Biochemist: The target is a DUF7668 domain-containing protein from Bacillota: MNIEQQIKNGVKEIVELLVKEEYRKLEEMNKIGVLTASELSEAILQYGEKLTLPPNQFFDEMDIFKLDNSQKYSEEYSIDFELWSNNRKSDLTLSCEATVNEKNEVNVTIYSVHVL

The starting binder is a nanobody: QVQLVESGGGLVQAGGSLRLACIASGRVHGAYALAWFRQAPGKEREFVAAINWSSGTTYYGESVKGRFTISRDNAKNTVYLQMNRLKPEDTAVYFCAALLLPTKDLDDPSKYHFWGQGTQVTVSS

This is the structural model for those sequences.
């Protein structure tokens, strides 16, 4: 099973849409959890720098942490990913959740975006 | 998900002190800030204090500045509100709340994503 790669692909898709400022698309795809597109847009605007894509290899090095005690899904993970601005690593962190269903299909959603 | 449980409320005479605790479970380290709000009967929720979870930066409502102190213990996933020189006007249910995203409107309860059940504080004259 390729759970780790599914998580990395899911985070990459989210980052690409964040860089494109496609917050409503993220919401329509059910990728923003309890947040709204407006909240997410405002949080990133208040940071004050435009996001840029990291180099592709940076997606291979994200921090993935398995969580205990999921009752709804077989497995849950958390991910912290450093967003980039001005073609360099920023202090703005994307935090995601990943859930794995009984068919080993991964769903990745945004939990928060802020400076840690 | 973040689950928040408040404790430490009670009855105290004016001029006294209480220390509230908010124990967070779940993924609190990803939250931007935790805050205390309070609500007296017949009134709207009032901002009391907030703390940025990672930096420890604190914010206070004008009515409590100088008397209340918010702090955190990241190892225990707990936020505290030390309340000194309590007044009858401080009587309220005190709620802990979690804010997932940065905002300039820290005092707006509609920005907060998770809430505790509240703990009653009663200050008698």
């Amino acid at each position: 099973m390729n759970i780790e790669q599914q998580i990395k692909n899911g985070v990459k898709e989210i980052v690409e849409l964040l860089v494109k400022e496609e917050y409503r698309k993220l919401e329509e795809m059910n990728k923003i959890g309890v947040l709204t597109a407006s909240e997410l847009s405002e949080a990133i605007l208040q940071y004050g720098e435009k996001l840029t894509l990291p180099p592709n290899q940076f997606f291979d090095e994200m921090d993935i942490f398995k969580l205990d005690n999921s009752q709804k899904y077989s497995e849950e993970y958390s991910i912290d990913f450093e967003l980039w601005s001005n073609n360099r690593k920023s202090d703005l962190t994307l935090s995601c959740e990943a859930t794995v269903n009984e068919k080993n299909e991964v769903n990745v959603t945004i939990y928060s975006v802020h400076v840690l | 998900q973040v689950q928040l449980v408040e404790s430490g409320g009670g009855l105290v005479q004016a001029g006294g002190s209480l220390r509230l605790a908010c124990i967070a479970s779940g993924r609190v380290h990803g939250a931007y800030a935790l805050a205390w709000f309070r609500q007296a009967p017949g009134k709207e929720r009032e901002f009391v204090a907030a703390i940025n979870w990672s930096s420890g930066t604190t914010y206070y409502g004008e009515s409590v500045k100088g008397r209340f102190t918010i702090s955190r213990d990241n190892a225990k996933n707990t936020v505290y509100l030390q309340m000194n020189r309590l007044k009858p006007e401080d009587t309220a249910v005190y709620f802990c709340a979690a804010l997932l995203l940065p905002t300039k409107d820290l005092d707006d309860p509609s920005k907060y994503h998770f809430w505790g059940q509240g703990t009653q504080v009663t200050v008698s004259s």

Numbering each chain sequentially, where do they meet?

Structural biologist: Mainly along the target's C-terminal stretch, Y111 to L116, and the helix carrying E39 and A43. The binder's CDR1 and CDR3 supply most contacts. Every structure here, and every call on whether binding rises, falls or holds, comes from computation rather than measurement.

Biochemist: The binder's P102, in CDR3, rests against target H114. Does P102V sacrifice binding strength?

Structural biologist: No, predicted strength improves greatly, making this the template that later mutations build on. V102 packs against target V115, and both it and binder L100 form backbone hydrogen bonds with target V113. Proline lacks an amide hydrogen, so replacing it probably lets the backbones pair.

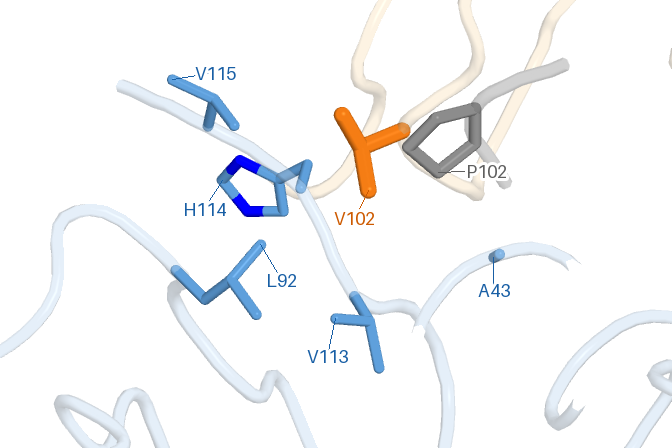
P102V near target V113, H114 and V115, with the old side chain gray, the new one orange and target residues blue. Only one of the repeated predictions is pictured each time, with dashes for its possible hydrogen bonds; the text follows the consensus of the predictions, so the two can differ.

Biochemist: S54 in CDR2 touches target L116, while L100 lies against target L35, Y111 and S112. Is S54N with L100M worse than the template?

Structural biologist: No, they're predicted to be comparable, so the template stays. N54 adds a hydrogen bond to the target's V115 backbone, while M100 loses L35. These may cancel, or both may matter little.

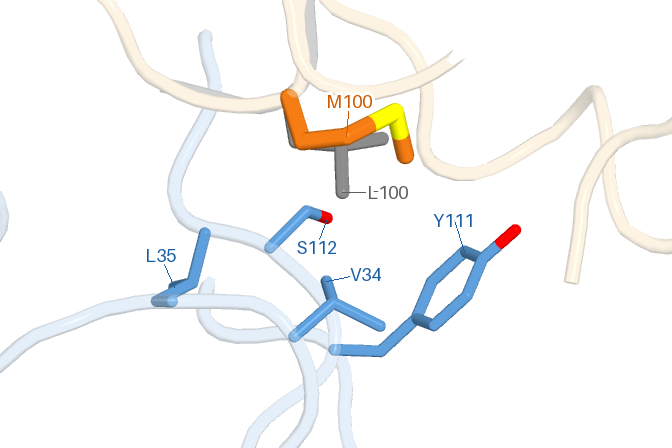
L100M beside target L35, Y111 and S112.

Biochemist: In CDR1, G30's backbone hydrogen-bonds to target S112. Is G30S tighter, looser or the same?

Structural biologist: The same, as modelled, and it isn't kept. Serine adds packing on target Y111 and a backbone bond to H114, apparently to little effect.

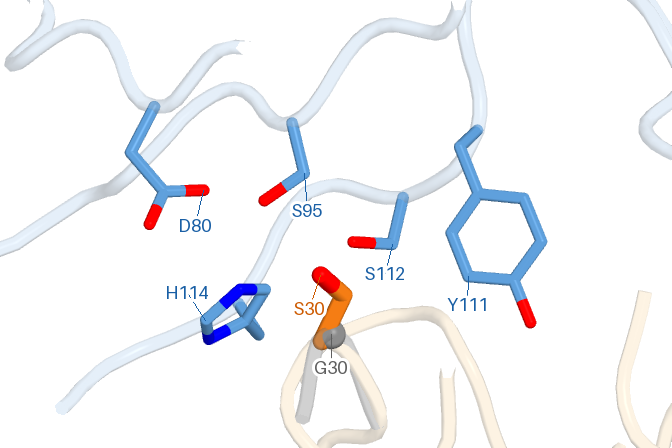
G30S near target Y111, S112 and H114.

Biochemist: Y32, also in CDR1, leans on target H114. How does Y32N stack up against the template?

Structural biologist: Ahead of it in the prediction, so it's carried forward. Asparagine keeps that contact and hydrogen-bonds to the target's V115 backbone, which its short amide seems well placed to reach.

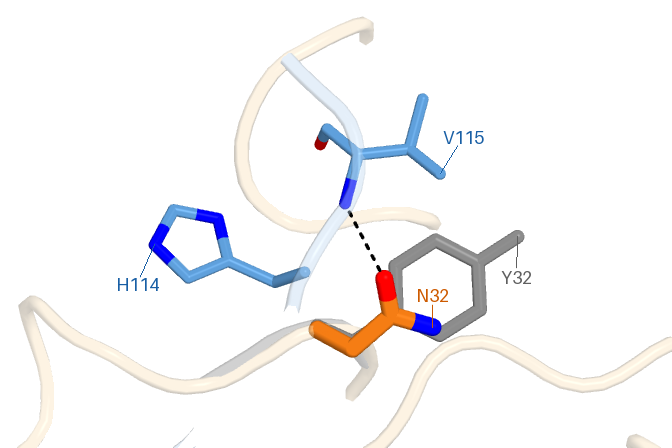
Y32N with target H114 and V115.

Biochemist: Back to G30 and its bond to target S112. Does G30H leave binding better or worse?

Structural biologist: Neither; computed binding is about equal, and glycine stays. Histidine hydrogen-bonds to target D80 and S95, but burying polar groups may cost as much as those bonds return.

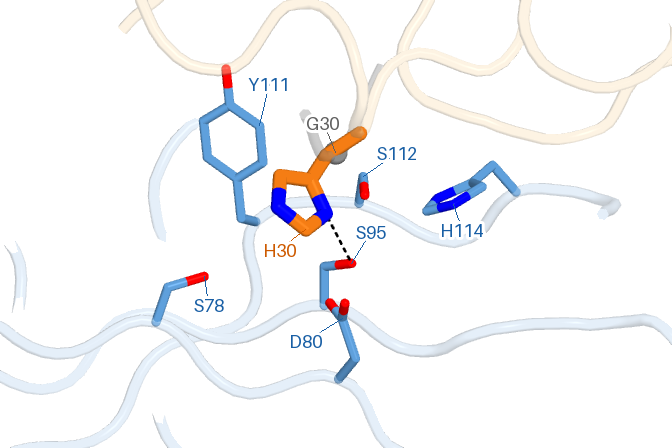
G30H among target D80, S95, Y111 and S112.

Biochemist: N32 contacts target H114 and V115, and T103 in CDR3 hydrogen-bonds to target Q46. Does N32L with T103Y sacrifice strength?

Structural biologist: Yes, a great deal of predicted strength, so both are dropped. Leucine cannot make the V115 bond, and tyrosine lies against target E42 and A43, trading Q46 for a bond to the E39 backbone. Either mutation could be responsible.

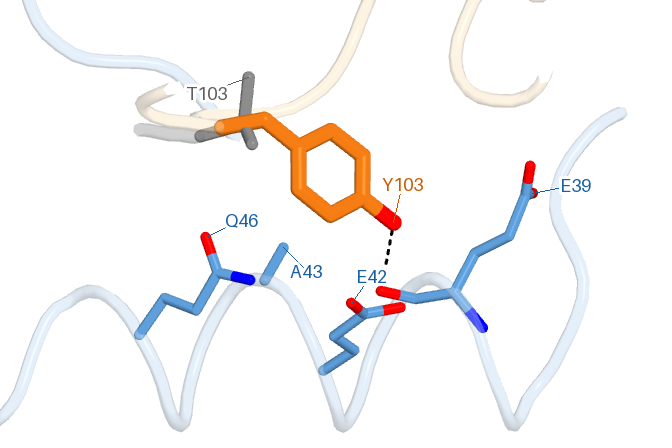
T103Y beside target E39, E42, A43 and Q46.

Biochemist: Next, N32Y replaces that same asparagine, and L34M changes a CDR1 residue with no lasting target contact. Is this variant worse?

Structural biologist: Yes, it's predicted to be worse, and is set aside. Tyrosine retains target H114 but loses the V115 bond, consistent with the earlier Y32N step. M34 stays off the target, though an indirect effect is possible.

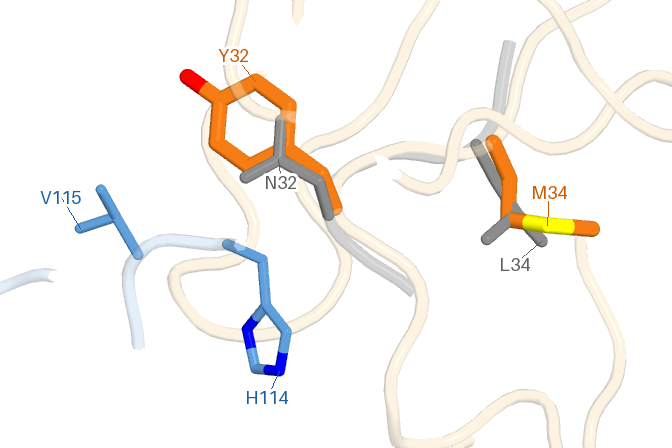
N32Y and L34M, with target H114 and V115.

Biochemist: G30 bonds to target S112; L100 pairs with target V113 and packs on L35, Y111 and S112. Your verdict on G30N with L100G?

Structural biologist: Much looser by prediction, so the template stands. The binder's placement is too uncertain to read contacts. Losing leucine's packing and loosening CDR3 is a plausible cause, but G30N may contribute.

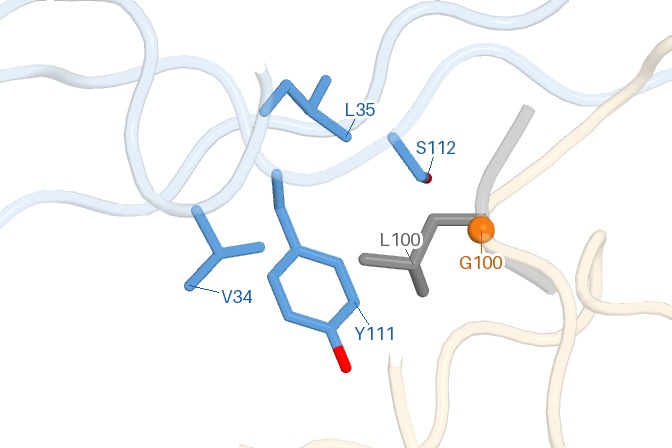
L100G, overlaid on the earlier design's pose, near target L35, Y111 and S112.

Biochemist: Now G30S again, at the S112 contact, with L99N at a CDR3 position that has no regular target partner. How do they compare with the template?

Structural biologist: They come out ahead computationally, and both are kept. S30 hydrogen-bonds to target S95 and touches Y111, while N99 stays clear of the target. G30S alone was neutral in an earlier template, hinting that N99 helps shape the loop, but the contacts don't establish that.

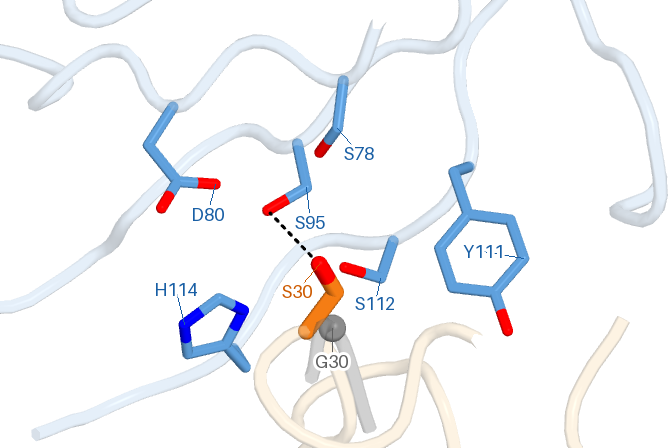
G30S near target S95, Y111, S112 and H114.

Biochemist: T103 now only grazes target Q46. Is binding better or worse with T103I?

Structural biologist: Far worse, the prediction says, so threonine stays. Isoleucine merely brushes target A43. It may add hydrophobic bulk with nowhere to bury it.

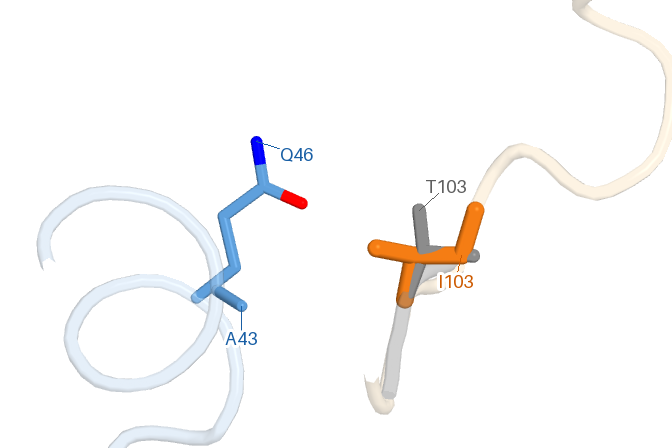
T103I with target A43 and Q46.

Biochemist: L100 packs on target Y111 and S112 and pairs with V113. Does L100E cost strength?

Structural biologist: Yes, the predicted loss is large, and leucine stays. Glutamate preserves the backbone pairing but loses Y111, and binder N32 loses its V115 bond. A charge probably suits this largely nonpolar patch poorly.

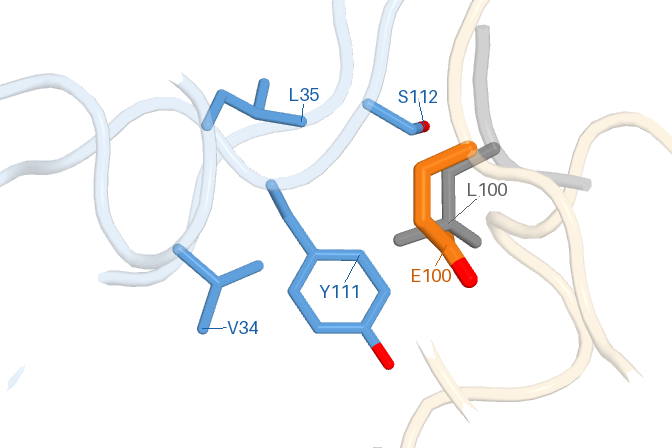
L100E beside target L35, Y111 and S112.

Biochemist: Is T103L, again replacing the threonine that skims target Q46, worse than the template?

Structural biologist: Yes, much worse as modelled, and it's discarded. Leucine also hardly meets Q46, so contacts don't explain the drop. With tyrosine and isoleucine, it suggests this position dislikes large hydrophobic residues.

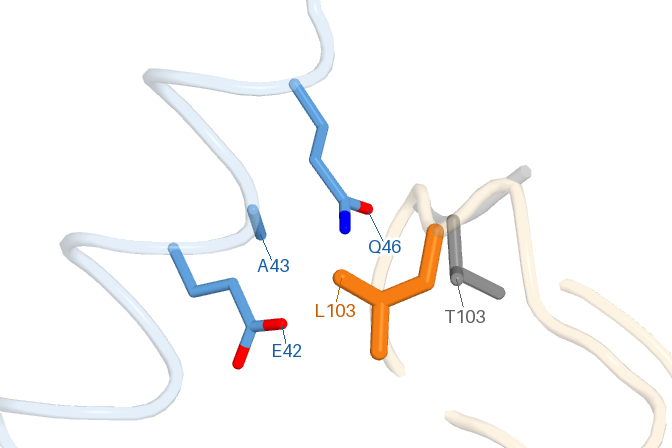
T103L near target E42, A43 and Q46.

Biochemist: S55 in CDR2 just reaches target L116, as T103 does Q46. Tighter, looser or the same for S55R with T103S?

Structural biologist: Tighter, by prediction, and both enter the template. R55 forms a salt bridge with target D91, packs along V115 and L116, and hydrogen-bonds to the L116 backbone. S103 remains peripheral, so arginine's reach and charge are the likelier explanation, though neither mutation is tested alone.

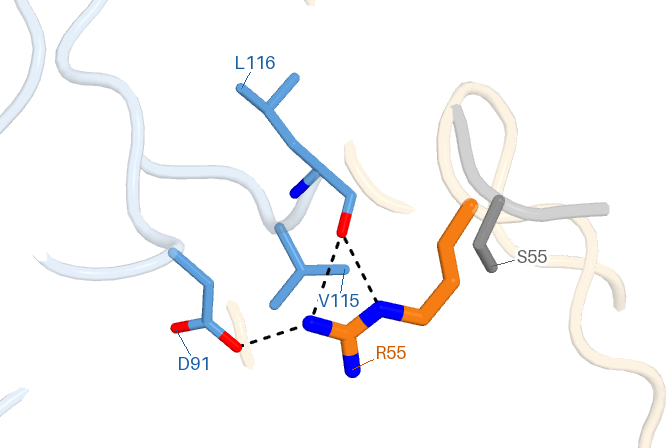
S55R with target D91, V115 and L116.

Biochemist: L100 covers target L35, Y111 and S112, and V102 touches target L92 and V115. Where does L100M with V102M stand?

Structural biologist: Roughly level in the model, so neither is adopted. M100 loses L35, while M102 gives up V115 and reaches target A43 and I44. Both still pair with V113, so the exact hydrophobic shape may be secondary.

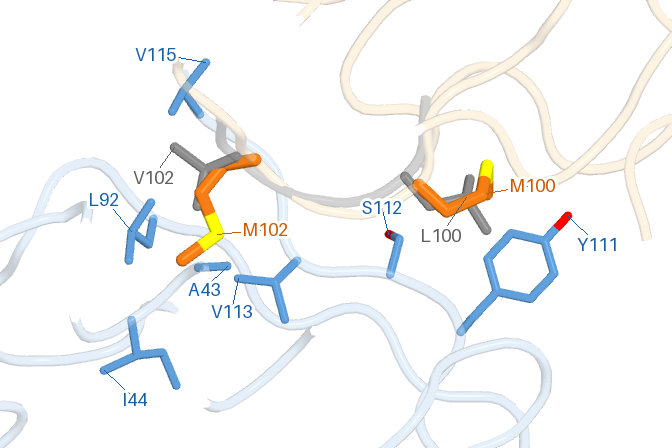
V102M and L100M among target A43, I44, L92, Y111 and V113.

Biochemist: S30 touches target Y111, with backbone bonds to S112 and H114, and S54 sits on target L116. Does S30G with S54Y bind better or worse?

Structural biologist: Better, as predicted, giving a new template. Y54 spans target H114 and L116, G30 keeps both backbone bonds, and binder H29 now hydrogen-bonds to target D80. The ring may cover more surface while glycine lets CDR1 settle, but their effects aren't separated.

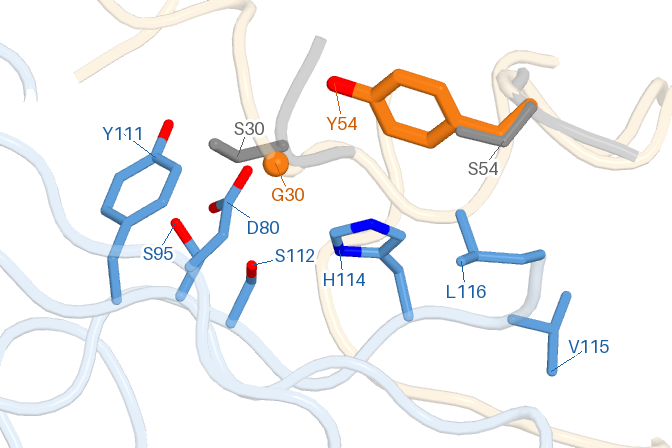
S30G and S54Y with target D80, S112, H114 and L116.

Biochemist: R55 engages target D91, V115 and L116, and the binder's K111 in CDR3 forms a salt bridge with target E42. Does R55S with K111A sacrifice strength?

Structural biologist: Yes, predicted strength falls sharply, so the template is unchanged. S55 scarcely reaches L116, and A111 has no stable contact. Losing the salt bridges probably hurts, though each one's share is unknown.

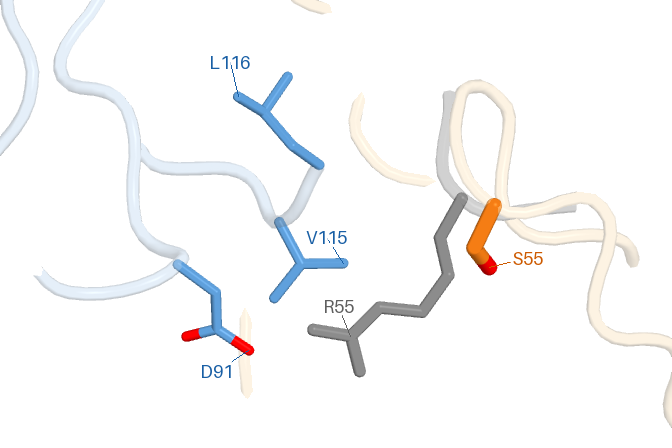
R55S near target D91, V115 and L116.

Biochemist: Which design is best overall?

Structural biologist: The one carrying Y32N, S54Y, S55R, L99N, P102V and T103S, with glycine restored at 30. It has a confidently modelled interface and is predicted to bind far better than the start: QVQLVESGGGLVQAGGSLRLACIASGRVHGANALAWFRQAPGKEREFVAAINWYRGTTYYGESVKGRFTISRDNAKNTVYLQMNRLKPEDTAVYFCAANLLVSKDLDDPSKYHFWGQGTQVTVSS

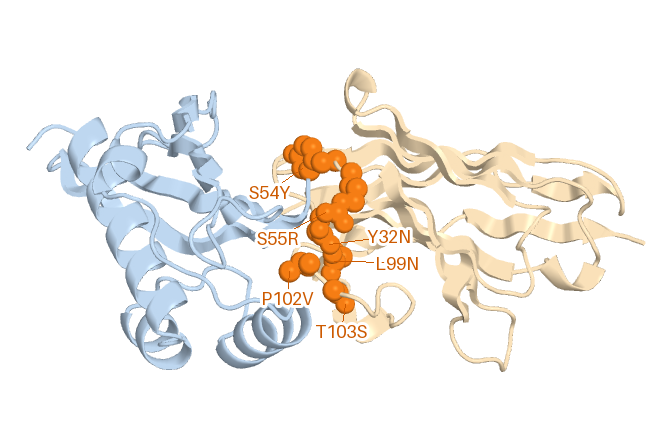
The final complex, with the target pale blue, the binder pale orange and side chains that differ from the start as orange spheres.

Biochemist: So what does this target want?

Structural biologist: The predictions favor a binder that hydrogen-bonds along its C-terminal backbone. Hydrophobic residues at binder positions 100 and 102 pair with target V113, N32 reaches V115, and L101 packs against the nearby helix. Around that core, the favored design sets Y54 over target H114 and L116, and basic residues at 27, 55 and 111 opposite target E97, D91 and E42. Position 30 tolerates glycine, serine or histidine, while 103 seems to need something small and polar. The predictions argue against proline at 102, glutamate and probably glycine at 100, large hydrophobic residues at 32 or 103, and removing the charges at 55 and 111 together.